Minibinder swaps against a putative adenylate kinase

The target is a putative adenylate kinase from Candidatus Woesearchaeota archaeon.

Target sequence: MKFFKTIVITGTPGTGKTLLAKKLSLLLDYAYFDVNSFIKKAHIYISFDRKRRSYVVDEAELARELAKVRKKAVQEGQEDTIRQLSNEPNRRSDLGIIFDSHLSHFLPAGKADLCIVARCGLKTLQKRLQARGYPAAKVRENLEAEIFEVCLSEARELGHNVLEFDTTCAAAADVGGLAARIRRLVCTRSGLGSL

Starting binder: RREDKYRFIIKQLREEYIEYAKKIRRRRSDGDVRGARRERRKMIKKFMEEAMEEFDSSSFNDDDAKIAKEILEEMLRRLRERLRRRRRR

Backbone model:
Amino acid sequence: MKFFKTIVITGTPGTGKTLLAKKLSLLLDYAYFDVNSFIKKAHIYISFDRKRRSYVVDEAELARELAKVRKKAVQEGQEDTIRQLSNEPNRRSDLGIIFDSHLSHFLPAGKADLCIVARCGLKTLQKRLQARGYPAAKVRENLEAEIFEVCLSEARELGHNVLEFDTTCAAAADVGGLAARIRRLVCTRSGLGSL
Amino acid sequence: RREDKYRFIIKQLREEYIEYAKKIRRRRSDGDVRGARRERRKMIKKFMEEAMEEFDSSSFNDDDAKIAKEILEEMLRRLRERLRRRRRR
Repeated sequence: MKFFKTIVITGTPGTGKTLLAKKLSLLLDYAYFDVNSFIKKAHIYISFDRKRRSYVVDEAELARELAKVRKKAVQEGQEDTIRQLSNEPNRRSDLGIIFDSHLSHFLPAGKADLCIVARCGLKTLQKRLQARGYPAAKVRENLEAEIFEVCLSEARELGHNVLEFDTTCAAAADVGGLAARIRRLVCTRSGLGSL
Repeated sequence: RREDKYRFIIKQLREEYIEYAKKIRRRRSDGDVRGARRERRKMIKKFMEEAMEEFDSSSFNDDDAKIAKEILEEMLRRLRERLRRRRRR
């Protein structure tokens, strides 16, 4: 498995990270892994905040469990990898796996070849969050998290190889170009690199 | 330029907000969630007041800058309100 690659996609809720992750999974022929569904099914949380409609997650446990998921995916043929606790069927891939969540960057950095942080302009983010029907307090908290760059800063502090990707203009977002850039990066023998 | 000043202030607030969040995580015992939240609010309030004092009333031409200012102003208003209230039991 010398070319099996692990990509984590993170970003503030509402930045379009899931659409990005699913498009990249198809373009790269990588397995897609829904970390948020996994958190719920594997009970990797301390509690549920009903006012904010969000789980309070045990980050250390999440890091350990994501590392186990990655290890099984690398080993290919493990039945446990196929039966991941997520809402979407996980397909196998000999090429790689993409983790998708605003918490994906808690996968240890040594286990990820690239961390993509989805970014979004604040006006667009506000509209997307409101369209989800979030309470006003949750909309504000996610806008604060993007203003303070929480996902980006955490990914960098954890030592990830970080690439920011702007999703503000969905029609102009060049996911195909990003996929081609990732293929070049992960296929070269000299290919440790900033993008 | 005003946009460059605003970006600098946001950068300073972000750095302090993240450091405060780390201190809260390290200082949390199993039973002291309220104390941790109050300390975080005091720290963020202090930095926001300092940052907003540096800005005279300036016009923002960028929609994102206007939204960011509105969010930060509302955050400061709520922090002042919570810090004035006596803690509920």

All structures and outcomes here are computed predictions, and none has been tested experimentally.

The first mutant, I67->R + R78->K, ranks far below the starting binder. In the binder's third helix, I67 packs against target L122 and K123, while R78 lies near the like charge of target R140. The mutant has no reliable pose. Arginine at 67 may suit neither the leucine nor the lysine, though the two swaps cannot be separated. The starting binder remains the current lead.

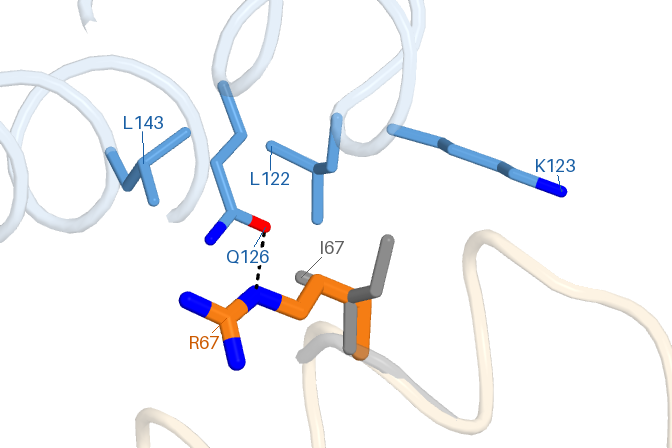
I67->R beside target L122, K123, Q126 and L143, with the old side chain gray, the new one orange and target residues blue. Each close-up shows one of several predicted models, with close polar atoms joined by dashes; the text goes by what most predictions agree on, which may be fewer bonds.

With D63->W + D64->Q, predicted affinity falls sharply. Binder D63 forms a salt bridge with target K123, and D64 hydrogen-bonds to the backbone of L122 and K123. Aspartate suits such a spot at the start of a target helix, where backbone NH groups are exposed. Removing both charges plausibly explains why the model cannot place this mutant with confidence.

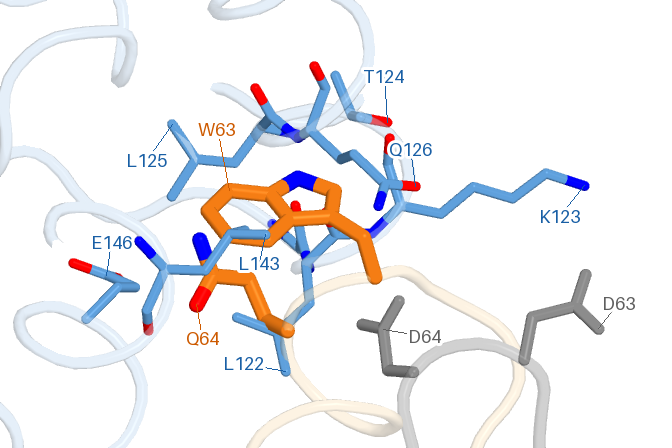
D63->W and D64->Q near target G121, L122 and K123, with the mutant laid onto the earlier pose.

I10->H + I71->V ranks far higher and becomes the current lead. Binder I10, in a loop, rests on target I147, whereas H10 has no steady contact, and binder Y6 now reaches I147 while I9 reaches I147 and F148. In the third helix, the smaller V71 keeps target L143, E144 and I147 but lets go of R140. The hydrophobic patch may be better covered this way, although neither swap can be credited alone.

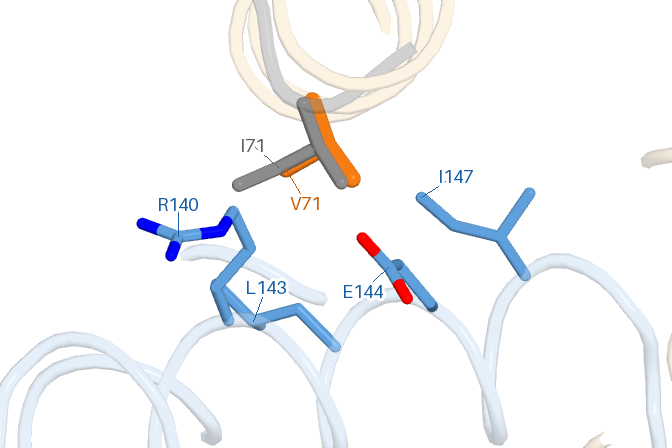
I71->V with target R140, L143, E144 and I147.

L13->F + V71->Y comes out far behind in the prediction. In the current lead, L13 of the first helix lies against target F148, and V71 sits among L143, E144 and I147. Two aromatic rings may be too bulky for this part of the interface, but there is no dependable pose to confirm a clash.

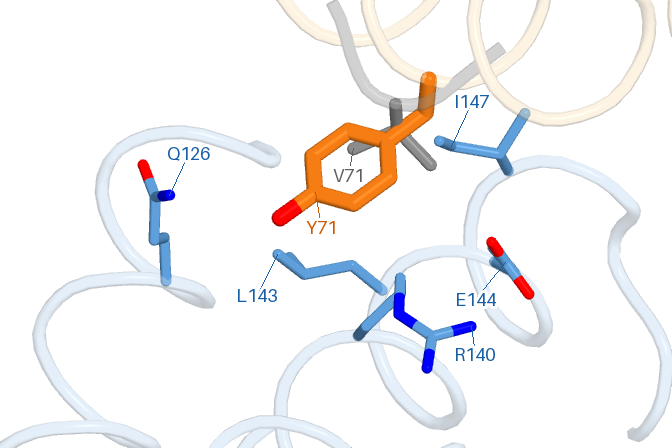
V71->Y with target R140, L143, E144 and I147.

The mutant I18->V + M52->G scores far below the current lead. Binder residue 18 touches target V150 either way, and binder residue 52 has no steady contact before or after. Yet the pose shifts, separating binder Y6 from target I147, Y17 from E144 and I24 from R52. It also brings binder R7 and R28 near target arginines. Glycine may weaken the binder's second helix and so disturb the interface indirectly.

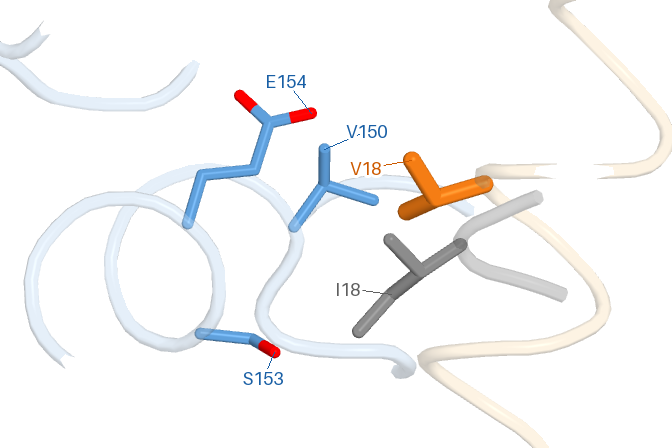
I18->V with target V150, S153 and E154.

K22->G + A68->Y ranks far worse, and no trustworthy pose emerges. Binder K22 lies against the acidic target E154, and the small A68 against I147. Glycine removes a suitable charge and tends to loosen a helix, while tyrosine may not fit where alanine does. Either could be responsible.

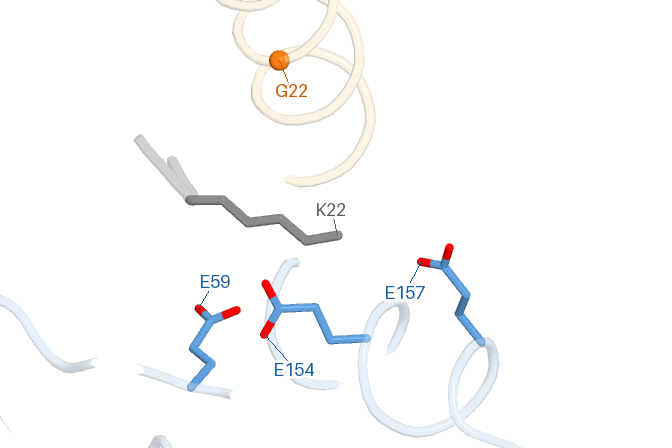
K22->G near target E59, E154 and E157, with the mutant laid onto the earlier pose.

Predicted affinity falls steeply for Y17->F + M75->L. Binder Y17 hydrogen-bonds to target E144 and packs against E144, F148 and V150. Phenylalanine keeps the packing but has no hydroxyl for the bond. L75 retains target F148 but loses the E144 contact made by the longer methionine. The pose shifts, and binder R25 loses its backbone hydrogen bond to target V57. A looser hold on E144 is a possible cause.

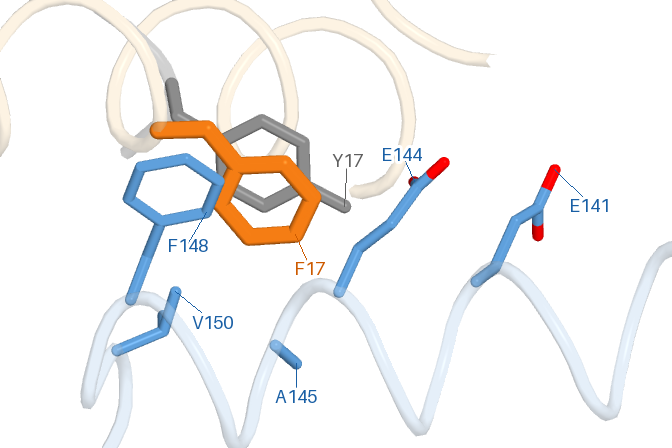
Y17->F with target E144, F148 and V150.

Y17->F + R89->S ranks lower than the current lead. Binder F17 now touches only target F148, and the I9 contact with target I147 and the R25 bond to target V57 both disappear. Residue 89, at the binder's end, has no steady target contact in either form. That points toward the missing hydroxyl, without isolating it.

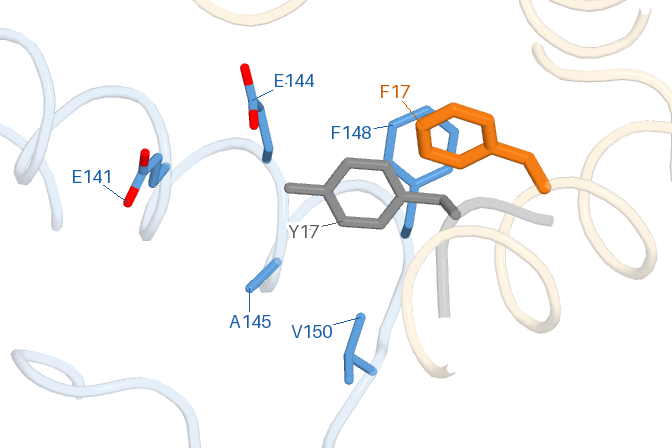
Y17->F beside target E141, E144, A145, F148 and V150.

Next, L13->Y + R78->D comes out behind in the prediction. Binder D78 turns a like-charge approach to target R140 into a salt bridge. However, Y13 only grazes target F148, where leucine packs, and binder Y6 and I9 both leave I147. The lost hydrophobic packing may matter here, and the value of the bridge by itself is unknown.

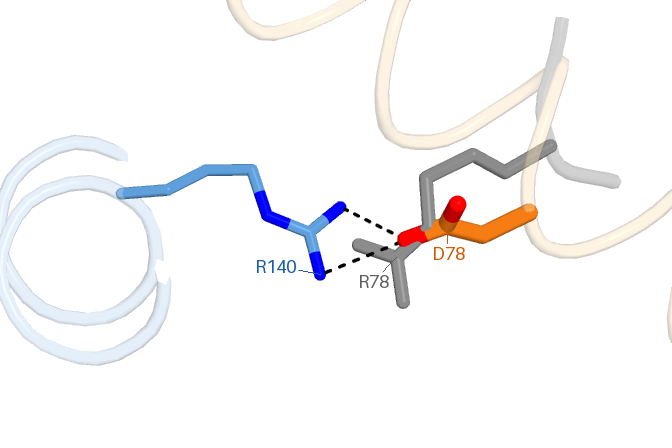
R78->D with target R140.

Y17->F + A68->E also scores below the current lead. Binder F17 keeps target F148 and V150 but loses E144 altogether. E68 still touches target I147, placing a charge against a hydrophobic side chain. Binder H10 picks up I147, but Y6 and I9 come off that patch. Both the lost hydrogen bond and the misplaced charge could contribute.

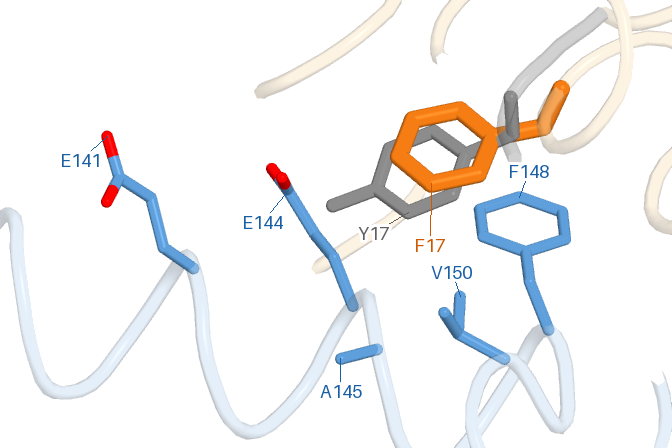
Y17->F near target E144, A145, F148 and V150.

For Y6->W + R14->E, predicted affinity falls a long way and the binder adopts a different pose. Binder R14 packs on target F148 and forms a salt bridge with E149, while E14 makes no steady contact, as might be expected of an acid facing an acid. Binder residue 6 moves from target I147 and E149 to E144, A145 and F148, so the tryptophan finds contacts, but in another arrangement.

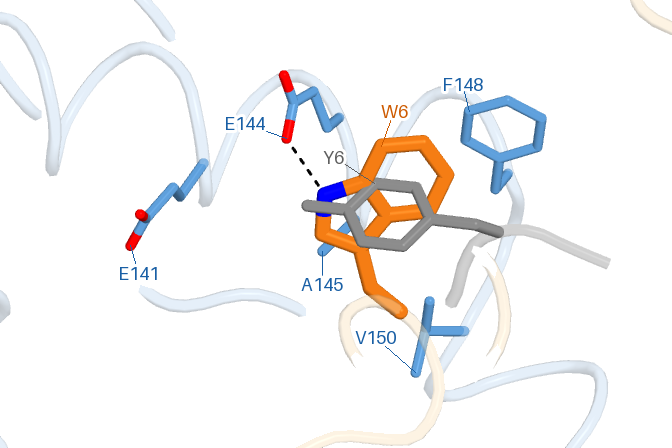
Y6->W with target E144, A145 and F148, the old binder laid onto the new pose.

The mutant Y17->T + A68->G ranks far lower. Binder T17 keeps none of the tyrosine's contacts with target E144, F148 and V150, and G68 only brushes L122 and I147. The pose shifts, and binder Y6, I9 and I24 lose contacts too. Shrinking both side chains probably leaves the center of the interface underfilled.

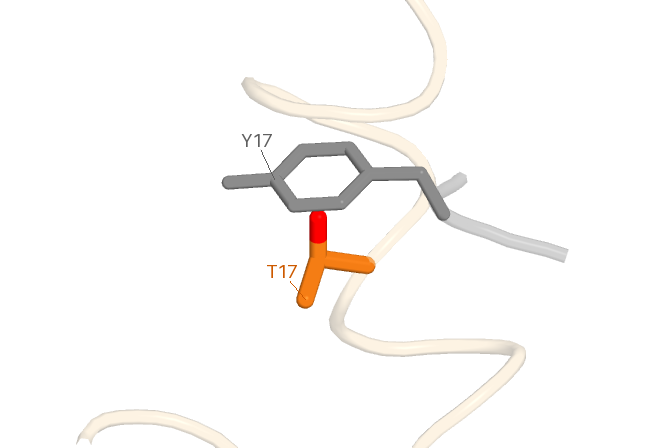
Y17->T with the old binder laid onto the new pose and no target residue near enough to draw.

Y6->I + D64->Y scores far below the current lead and cannot be docked with confidence. Binder Y6 covers target I147 and E149, which the shorter isoleucine may not reach. Tyrosine at 64 is a poor stand-in for the compact carboxylate that binds the backbone of target L122 and K123.

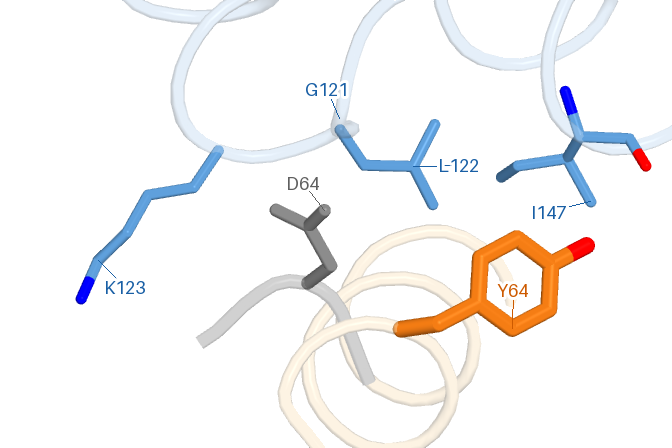
D64->Y with target G121, L122, K123 and I147.

With I24->E + D64->V, the design comes out far behind in the prediction, again without a credible pose. Binder I24 packs against target R52, and although glutamate could pair with arginine, no such pair can be established here. Valine at 64 has no side-chain acceptor for the target backbone. The recurring pattern suggests that D64 is an anchor, though it is always swapped alongside another residue.

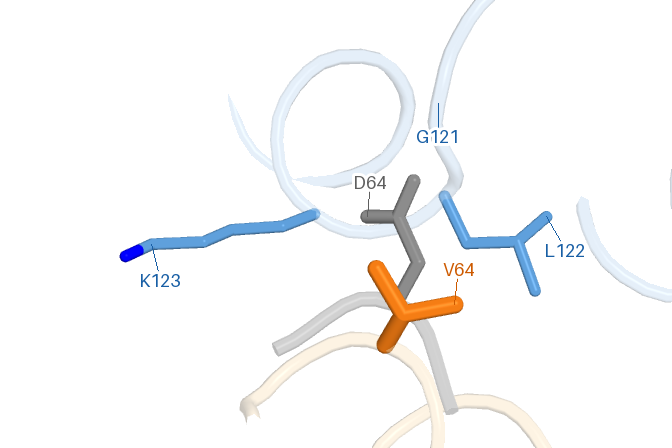
D64->V with target G121, L122 and K123.

Predicted affinity rises with I18->V + R27->G, and this mutant becomes the current lead. Binder V18 keeps the contact with target V150. In the loop after the first helix, G27 gives up most of arginine's packing on target V56, but binder R25 gains F106 and R26 forms a salt bridge with E59. A more flexible loop may let those arginines settle. Since I18->V appears in both a gain and a loss, its partner swaps probably make the difference.

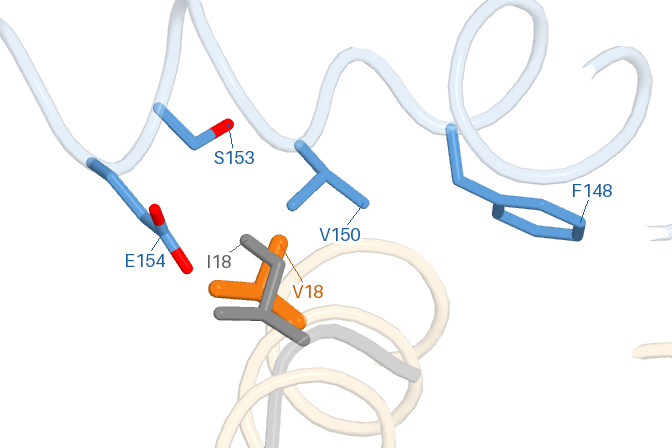
I18->V with target F148, V150, S153 and E154.

S29->Q + R78->D ranks worse than the current lead. Binder loop residue 29 has no steady target contact before or after, and D78 again replaces a like-charge approach to target R140 with a salt bridge. The contacts do not explain the drop.

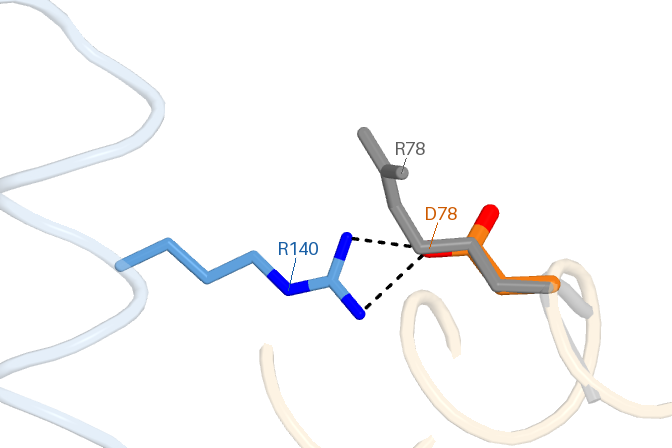
R78->D beside target R140.

Y17->F + M75->L, now made on the current lead, ranks lower. Binder F17 and L75 both keep their packing this time, including on target E144 and F148, but the hydrogen bond from 17 to E144 is gone. Binder R25 also loses target V57 and F106. Every mutant carrying F17 lacks that bond and loses ground, which suggests the hydroxyl helps hold the first helix in place.

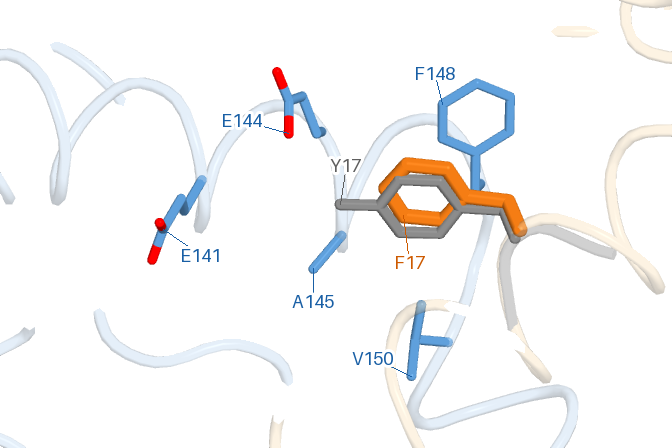
Y17->F among target E141, E144, A145, F148 and V150.

The best design overall carries I10->H + I18->V + R27->G + I71->V. It ranks far above the starting binder, and its interface is predicted with confidence.

Final binder: RREDKYRFIHKQLREEYVEYAKKIRRGRSDGDVRGARRERRKMIKKFMEEAMEEFDSSSFNDDDAKIAKEVLEEMLRRLRERLRRRRRR

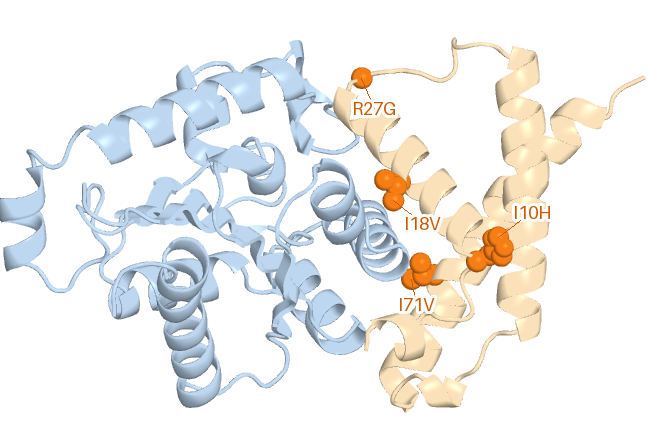
The final complex, with the target pale blue, the binder pale orange and side chains that differ from the start as orange spheres.

The predictions favor close hydrophobic cover of target L143, I147, F148 and V150, supplied by binder Y6, I9, L13, Y17, V18, V71, L72 and M75, with I67 extending it to target L122. Modest aliphatic side chains appear to suit 13 and 71, alanine suits 68, and 17 seems to need tyrosine's ring together with its hydroxyl for target E144. Around this core, the favored binder has D63 for target K123, D64 for the neighboring backbone, and basic residues facing target acids: R14 for E149, K22 for E157, and R25 and R26 for E59, followed by glycine at 27.

The predictions disfavor mutants that replace D64 or Y17, reverse the charge at 14, put aromatic rings at 13, 68 or 71, or introduce glycine into helices. An added salt bridge to target R140 does not come with a better rank. Because all swaps are made in pairs, these preferences are inferences, best supported where a pattern repeats, as at 17 and 64.